# Reading a nanobody interface against a DUF3768 protein

The starting design is a nanobody directed at a DUF3768 domain-containing protein from Hyphomicrobiales.

Nanobody: EVQLQASGGGLVQAGGSLRLSCAASGSTFGRAIMAWYRQSPGKERELVAKSKSLGNIYADSVKGRFTISNDAAKNTVDLQMNSLKPEDTAVYYCNAEYFVKTRGYLTKGDVWGQGTQVTVSS

Target: MVEYPNKTAQARRRDLTPTERIKLLNDWLRMHGGGGRIAMTAGIAALEDELRNKVIAAVRGFDAFDDDNDPHGEHDCATIEVEDVSILFKIDYYDLTLSHHSPDHSDPDVTCRVLTLMLAEEY

Here is the predicted structure of the unmutated complex.
């Protein structure tokens, strides 16, 4: 039996909008690694170890969402400049089989949430 | 909406130098990826230089003579063109690739500046 993290349970128990639930679930994955999968592109994997670790830390610690970069309030993607390297992180929502788009991005019971770290130029 | 303003073209004698500049205005999602292209009469538009995070790309015909530089904070890109040759004569275009964020989607667009003529006389 799999226990959900406190933020996942909290998202279900609150009277939150779907967008607020998505934001909480996305933040949990990005900041703590829970409730989904994390992938890195070839460009990130090829960085020197020290720089790659700084990139991972920068993504986990990112808090500079605003109306320009996150106009819908989901915290699902942003770019980060790390030592002049432009990084994109993006969360995608799949059904539980990873075959199709999730039917409901705000519902972790039907969604496989995948955070991908990539160079902005790879997208 | 992103707009590009290019400047710096003109007439120069072979061996001379010019500096092209391109400024992007408007809101972008993250840093735009800036490039210079050129088109000579009767030829297809070709990439001259592209600014990239892990190393700029140059056409073989301009390596060592041209330098692209990028100011991400200002969303500007310059092309320093040294040791100019008559075959560098072309209309030079700046290009910006940028992300467009909509609900649930992230896509790429691009925009072109108006060209600036560079003429290298022998």
């Amino acid at each position: 039996m799999v226990e959900y993290p406190n933020k996942t349970a909290q998202a279900r128990r609150r009277d939150l909008t779907p967008t607020e639930r998505i934001k909480l679930l996305n933040d949990w994955l990005r900041m703590h690694g829970g409730g989904g999968r994390i992938a890195m592109t070839a460009g990130i994997a090829a960085l020197e170890d020290e720089l790659r670790n700084k990139v991972i830390a920068a993504v986990r610690g990112f808090d500079a969402f605003d109306d320009d970069n996150d106009p819908h309030g989901e915290h699902d993607c942003a770019t980060i400049e790390v030592e002049d390297v432009s990084i994109l992180f993006k969360i995608d929502y799949y059904d539980l089989t990873l075959s199709h788009h999730s039917p409901d991005h705000s519902d972790p019971d039907v969604t496989c949430r995948v955070l991908t770290l990539m160079l902005a130029e790879e997208y | 909406e992103v707009q590009l303003q290019a400047s710096g073209g003109g007439l120069v004698q072979a061996g001379g130098s010019l500096r092209l500049s391109c400024a992007a205005s408007g809101s972008t999602f993250g840093r735009a990826i800036m490039a210079w292209y050129r088109q000579s009469p009767g030829k297809e538009r070709e990439l001259v230089a592209k600014s990239k995070s892990l190393g700029n790309i140059y056409a073989d015909s301009v390596k060592g003579r041209f330098t692209i530089s990028n100011d991400a904070a200002k969303n500007t890109v310059d092309l320093q063109m040294n040791s100019l040759k008559p075959e560098d004569t072309a209309v030079y275009y700046c290009n910006a690739e940028y992300f467009v964020k909509t609900r649930g989607y992230l896509t790429k667009g691009d925009v072109w500046g108006q060209g600036t003529q560079v003429t290298v006389s022998s």

Numbering runs sequentially along each chain rather than by an antibody scheme. The binder's CDR1 lies against the target strand around Thr79, CDR2 meets target Val85 and Glu121, and CDR3 stretches from the target's His72 loop across Leu88 to Tyr123.

All structures are computed, and each swap is judged from a prediction of the interface, not from measurement. Every variant is built from and compared with the reference, the best design so far.

## 1. Thr102Lys

Binder Thr102, in CDR3, only grazes target His72. The variant is a better predicted binder and becomes the reference. Lysine grazes the same histidine, so its direct contacts do not explain the gain, though a positive charge may suit this acidic target.

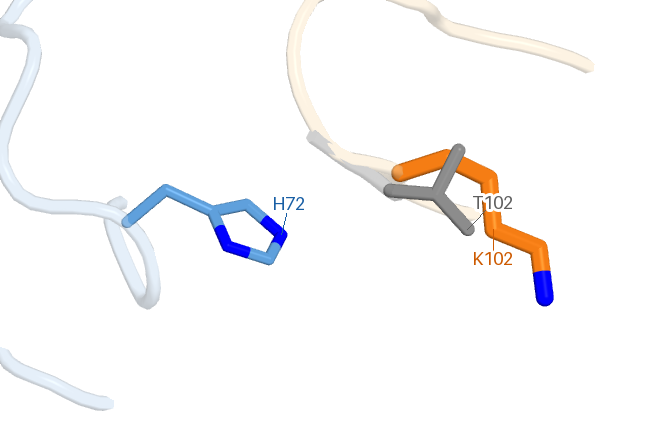
Thr102Lys beside target His72, with the old side chain gray, the new one orange and the target blue. Here and below, any dashes link polar atoms that lie close in one sampled model; only those that persist from model to model count as bonds in the text.

## 2. Lys52Val

In CDR2, binder Lys52 rests against target Glu121. Valine brings a large predicted loss, and the complex can no longer be placed reliably. A short, neutral side chain probably cannot replace lysine's reach and charge beside the glutamate.

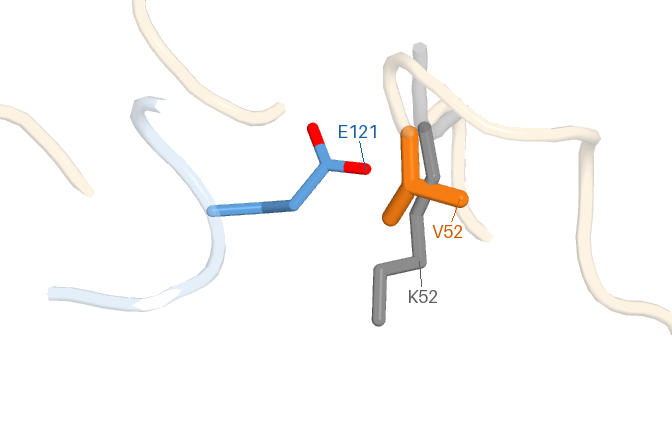
Lys52Val laid onto the reference pose, with target Glu121.

## 3. Arg103Gln

In the reference, Arg103 of CDR3 lies against target His72, hydrogen-bonds to it through backbone and side chain, and forms a salt bridge with target Glu74. The variant is far inferior by the score. Glutamine merely brushes His72, and a new contact between binder Leu106 and target Cys77 does not compensate. Arginine's length and charge likely help hold this loop.

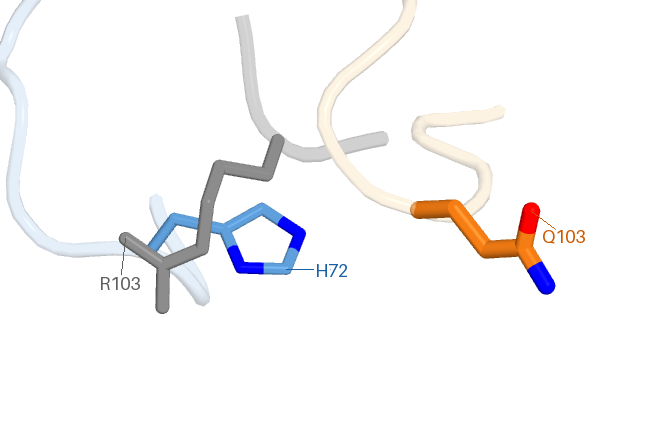
Arg103Gln near target His72, with the old binder laid onto the new pose.

## 4. Ser53Gly

Ser53 of CDR2 touches target Val85 and hydrogen-bonds to target Glu121 and the Ser86 backbone. The swap is predicted to destabilize the complex greatly. Glycine only skims that patch, and neighboring binder Leu54 loses target Leu47 and Leu119. Removing the side chain may both leave a gap and loosen the loop.

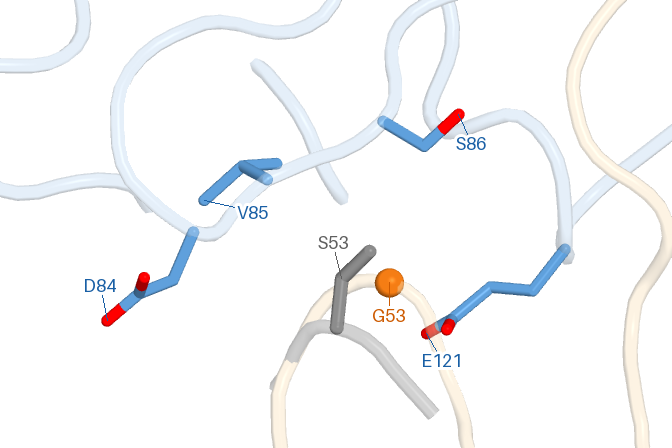
Ser53Gly with target Asp84, Val85, Ser86 and Glu121.

## 5. Leu54Tyr

Binder Leu54, also in CDR2, makes nonpolar contact with target Leu47 and Leu119. Tyrosine underperforms in silico. It keeps Leu47 but trades Leu119 for target Val85, suggesting that a broad ring fits this patch less well than leucine.

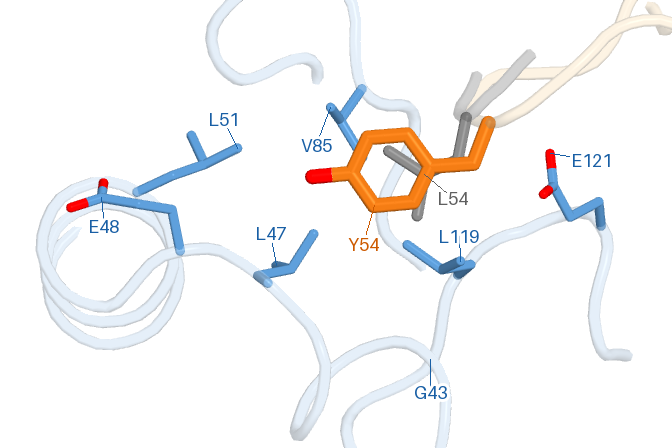
Leu54Tyr among target residues including Leu47, Val85 and Leu119.

## 6. Lys52Asp

This swap reverses the charge of binder Lys52, which lies against target Glu121. The result is a much poorer predicted binder, with no dependable pose. Repulsion between acids is plausible, but neutral valine also fails, so losing the long, positive side chain may be enough.

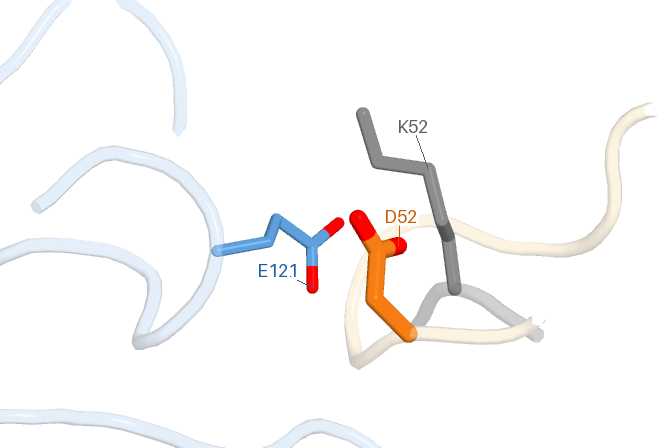
Lys52Asp laid onto the reference pose, with target Glu121.

## 7. Ser53Val

Valine replaces binder Ser53, whose partners are target Val85, Ser86 and Glu121. The prediction is essentially unchanged, and the reference keeps serine. Valine retains the backbone hydrogen bond to Glu121 and nestles against target Val85, Leu119 and Glu121, while binder Leu54 loses target Leu47. Added packing apparently offsets the missing hydroxyl, something glycine cannot offer.

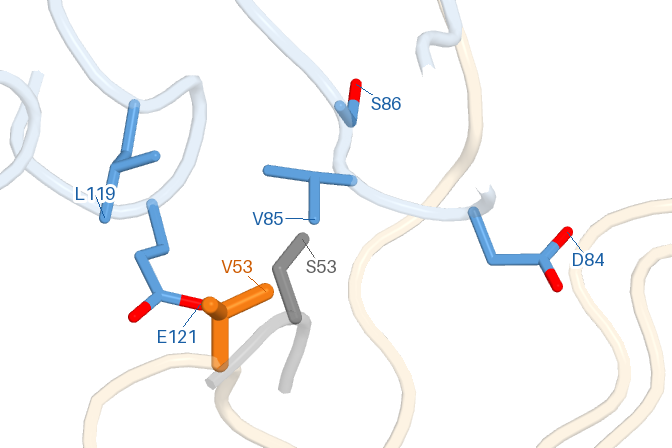
Ser53Val with target Asp84, Val85, Ser86, Leu119 and Glu121.

## 8. Phe99Pro

The ring of Phe99, in CDR3, sits among target Thr79, Leu88, Ala120 and Tyr123. This variant is inferior by the score. Proline makes no consistent contact with the target, probably because it is too short to fill this largely nonpolar site.

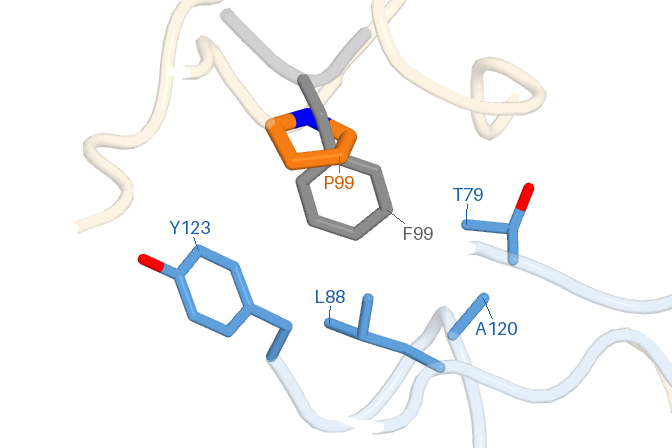
Phe99Pro with target Thr79, Leu88, Ala120 and Tyr123.

## 9. Arg31Ile

In CDR1, binder Arg31 forms a salt bridge with target Glu81. Isoleucine yields a large predicted gain and joins Lys102 in the new reference.

Isoleucine itself only brushes target Ser86 and Ala120. Nearby, however, binder Thr28 now meets target Asp68 and forms a backbone-to-backbone hydrogen bond with target Asn69, while the backbone of binder Phe29 bonds to target Thr79. Binder Leu54 gives up target Leu47, and binder Arg103 loses its salt bridge. The benefit is likely indirect, with a compact nonpolar residue letting CDR1 settle against the target.

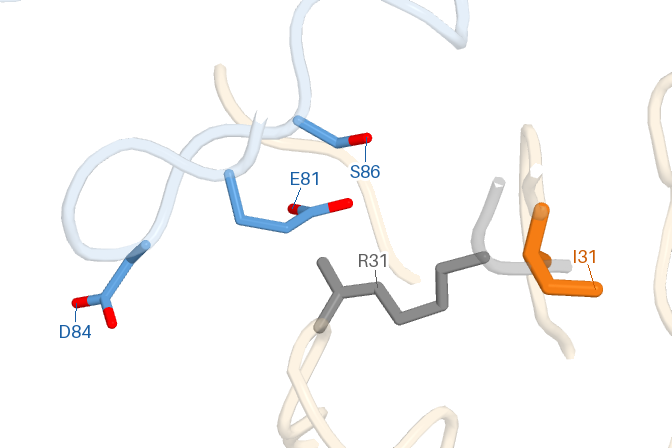
Arg31Ile with target Glu81, Asp84 and Ser86.

## 10. Lys108Leu

Lys108 of CDR3 lies along target Tyr123 and hydrogen-bonds to its backbone. Leucine is predicted to destabilize the complex severely, and no reliable pose emerges. Its side chain cannot donate a hydrogen bond, and lysine's charge may also matter at this C-terminal end of the modelled target.

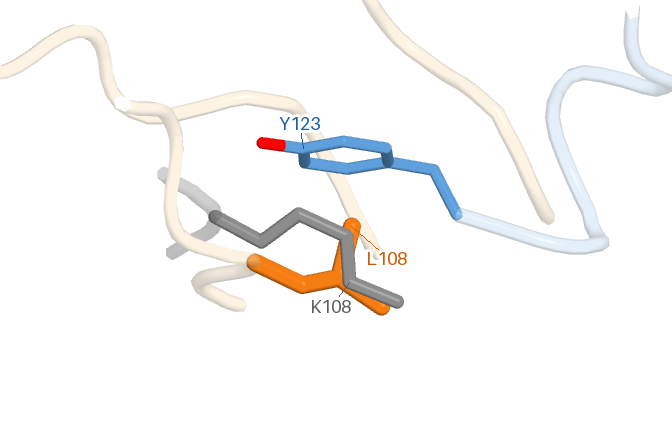
Lys108Leu laid onto the reference pose, with target Tyr123.

## 11. Leu54Phe

Binder Leu54 now contacts target Gly43 and Leu119. With phenylalanine, the design underperforms badly in silico. The pose is too uncertain to assign contacts, but together with the tyrosine result, this suggests that aromatic bulk is the problem, with or without a hydroxyl.

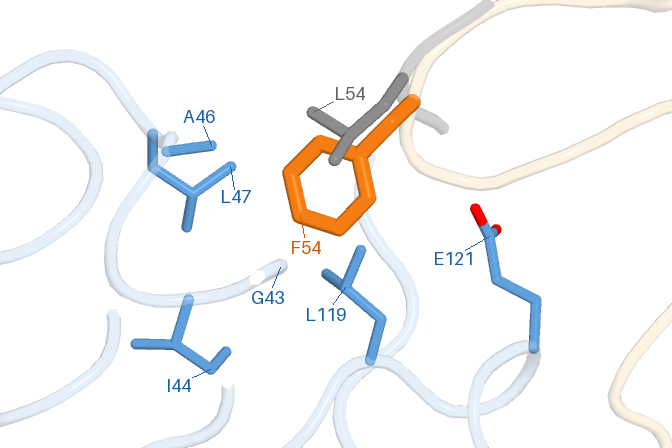
Leu54Phe laid onto the reference pose, with target residues including Gly43, Leu47 and Leu119.

## 12. Phe99Tyr

This swap adds a hydroxyl to binder Phe99, amid target Thr79, Leu88, Ala120 and Tyr123. A large predicted loss follows. Tyrosine keeps those partners and even hydrogen-bonds to the Ala120 backbone. Elsewhere, binder Thr28 loses its bond to target Asn69, and binder Leu106 and Lys108 lose packing against target Lys90 and Tyr123, respectively. Accommodating the hydroxyl may cost more than its bond returns.

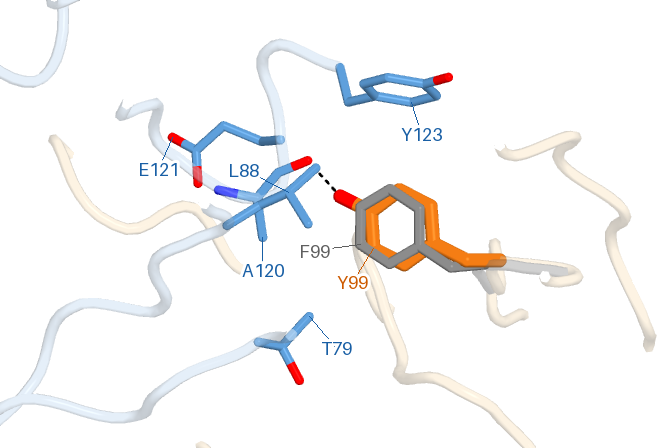
Phe99Tyr with target Thr79, Leu88, Ala120, Glu121 and Tyr123.

## 13. Ile31Thr

Binder Ile31 lightly touches target Ser86 and Ala120. Threonine makes a far poorer predicted binder. It hydrogen-bonds to target Glu81, binder Arg103 gains target Thr19 and Glu74, and binder Leu106 gains target Cys77. These additions do not explain the loss. Still, arginine and threonine both engage Glu81 and both trail isoleucine, suggesting a nonpolar preference here.

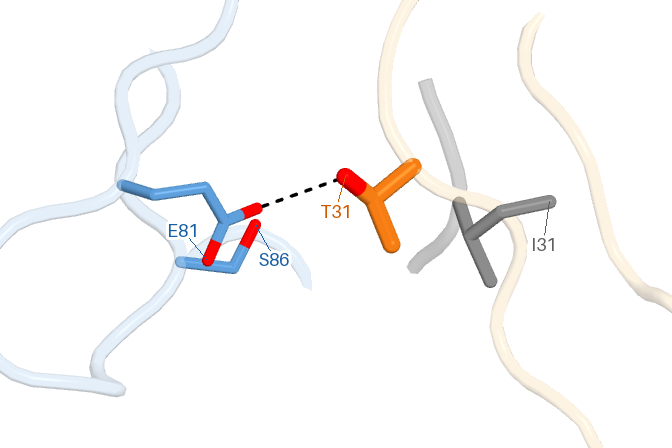
Ile31Thr with target Glu81 and Ser86.

## 14. Phe29Asn

Phe29 of CDR1 spreads over target Asn69, Cys77, Ala78, Thr79 and Leu88, with a backbone hydrogen bond to Thr79. By the score, the variant is greatly inferior. Asparagine keeps only that bond. Binder Thr28 loses its contacts and Lys108 its packing, despite new hydrogen bonds from binder Ser27 and Leu54 to target Asp68 and Glu121, respectively. The ring probably anchors CDR1 in a way a small amide cannot.

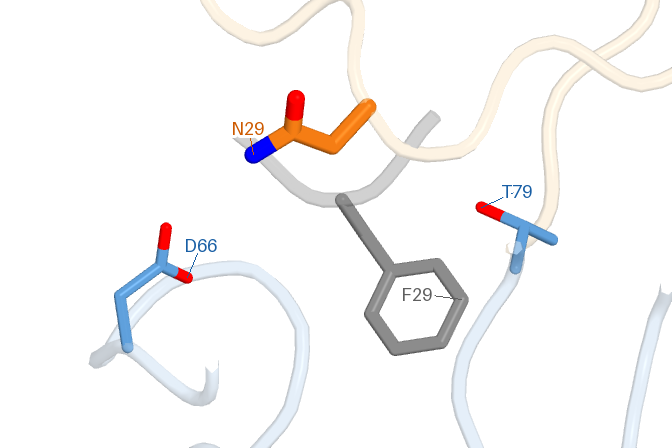
Phe29Asn with target Asp66 and Thr79, the old binder laid onto the new pose.

## 15. Ser53Gly

Glycine is now tried with Ile31 present, where binder Ser53 touches target Val85 and hydrogen-bonds to target Glu121. The predicted loss is again large. The pose shifts, leaving glycine in faint contact with target Gly61 and Asp63 and separating binder Thr28 from its partners. A side chain here seems to help position the whole nanobody.

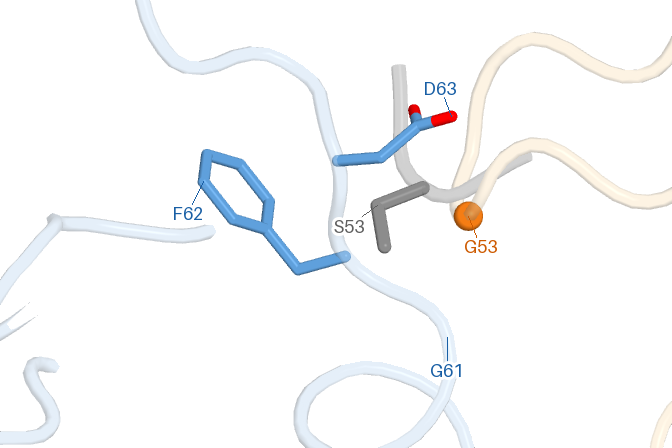
Ser53Gly with target Gly61, Phe62 and Asp63, the old binder laid onto the new pose.

## 16. Leu106Pro

Leu106 of CDR3 rests on target Leu88, Lys90 and Tyr123, and its backbone hydrogen-bonds to Tyr123. The variant underperforms in silico. Proline keeps the Tyr123 interactions but exchanges Leu88 and Lys90 for target Cys77. Binder Lys102 gains a backbone bond to target His72, while CDR1 loses its bond to target Asn69 and its contact with Leu88. Leucine's reach likely covers the target strand better.

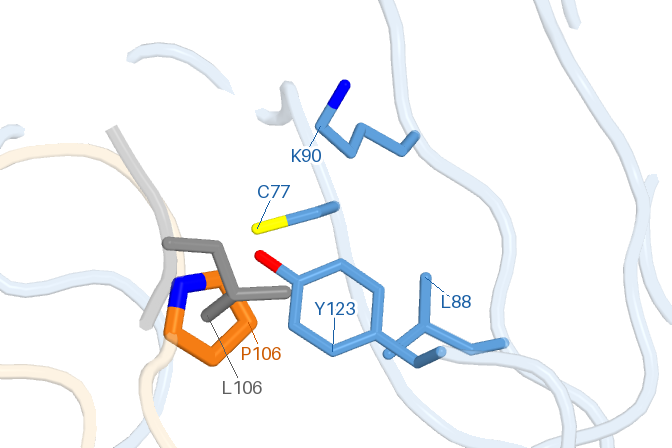
Leu106Pro with target Cys77, Leu88, Lys90 and Tyr123.

## The final design and what the target favors

The best design is variant 9, carrying Thr102Lys and Arg31Ile. It is a far better predicted binder than the start, with a confidently modelled interface.

Final sequence: EVQLQASGGGLVQAGGSLRLSCAASGSTFGIAIMAWYRQSPGKERELVAKSKSLGNIYADSVKGRFTISNDAAKNTVDLQMNSLKPEDTAVYYCNAEYFVKKRGYLTKGDVWGQGTQVTVSS

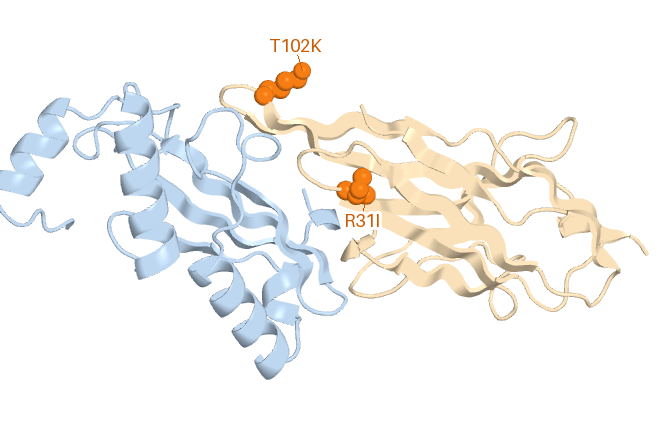
The final complex, with the target pale blue, the binder pale orange and the Arg31Ile and Thr102Lys side chains as orange spheres.

The predictions favor a nonpolar core of binder Phe29, Phe99 and Leu106 over the target strands bearing Thr79 and Leu88. Around it, they favor long, positive binder side chains: Lys52 at target Glu121, Arg103 at target His72 and Lys108 at target Tyr123. Lysine is also preferred to threonine at binder position 102. Binder Lys101 pairs with target Asp76, though no swap tests it.

In CDR2, the modelled interface wants a small side chain at 53, serine or valine, and leucine at 54. In CDR1, it prefers isoleucine at 31, apparently because the neighboring backbone can then bond to the target.

The predictions argue against glycine at 53, aromatic rings at 54, proline at 99 or 106, added polarity at 29, 31 or 99, and removal of the positive side chains around the core. An extra hydrogen bond or salt bridge is not favored in itself, so each swap is best judged across the whole predicted interface.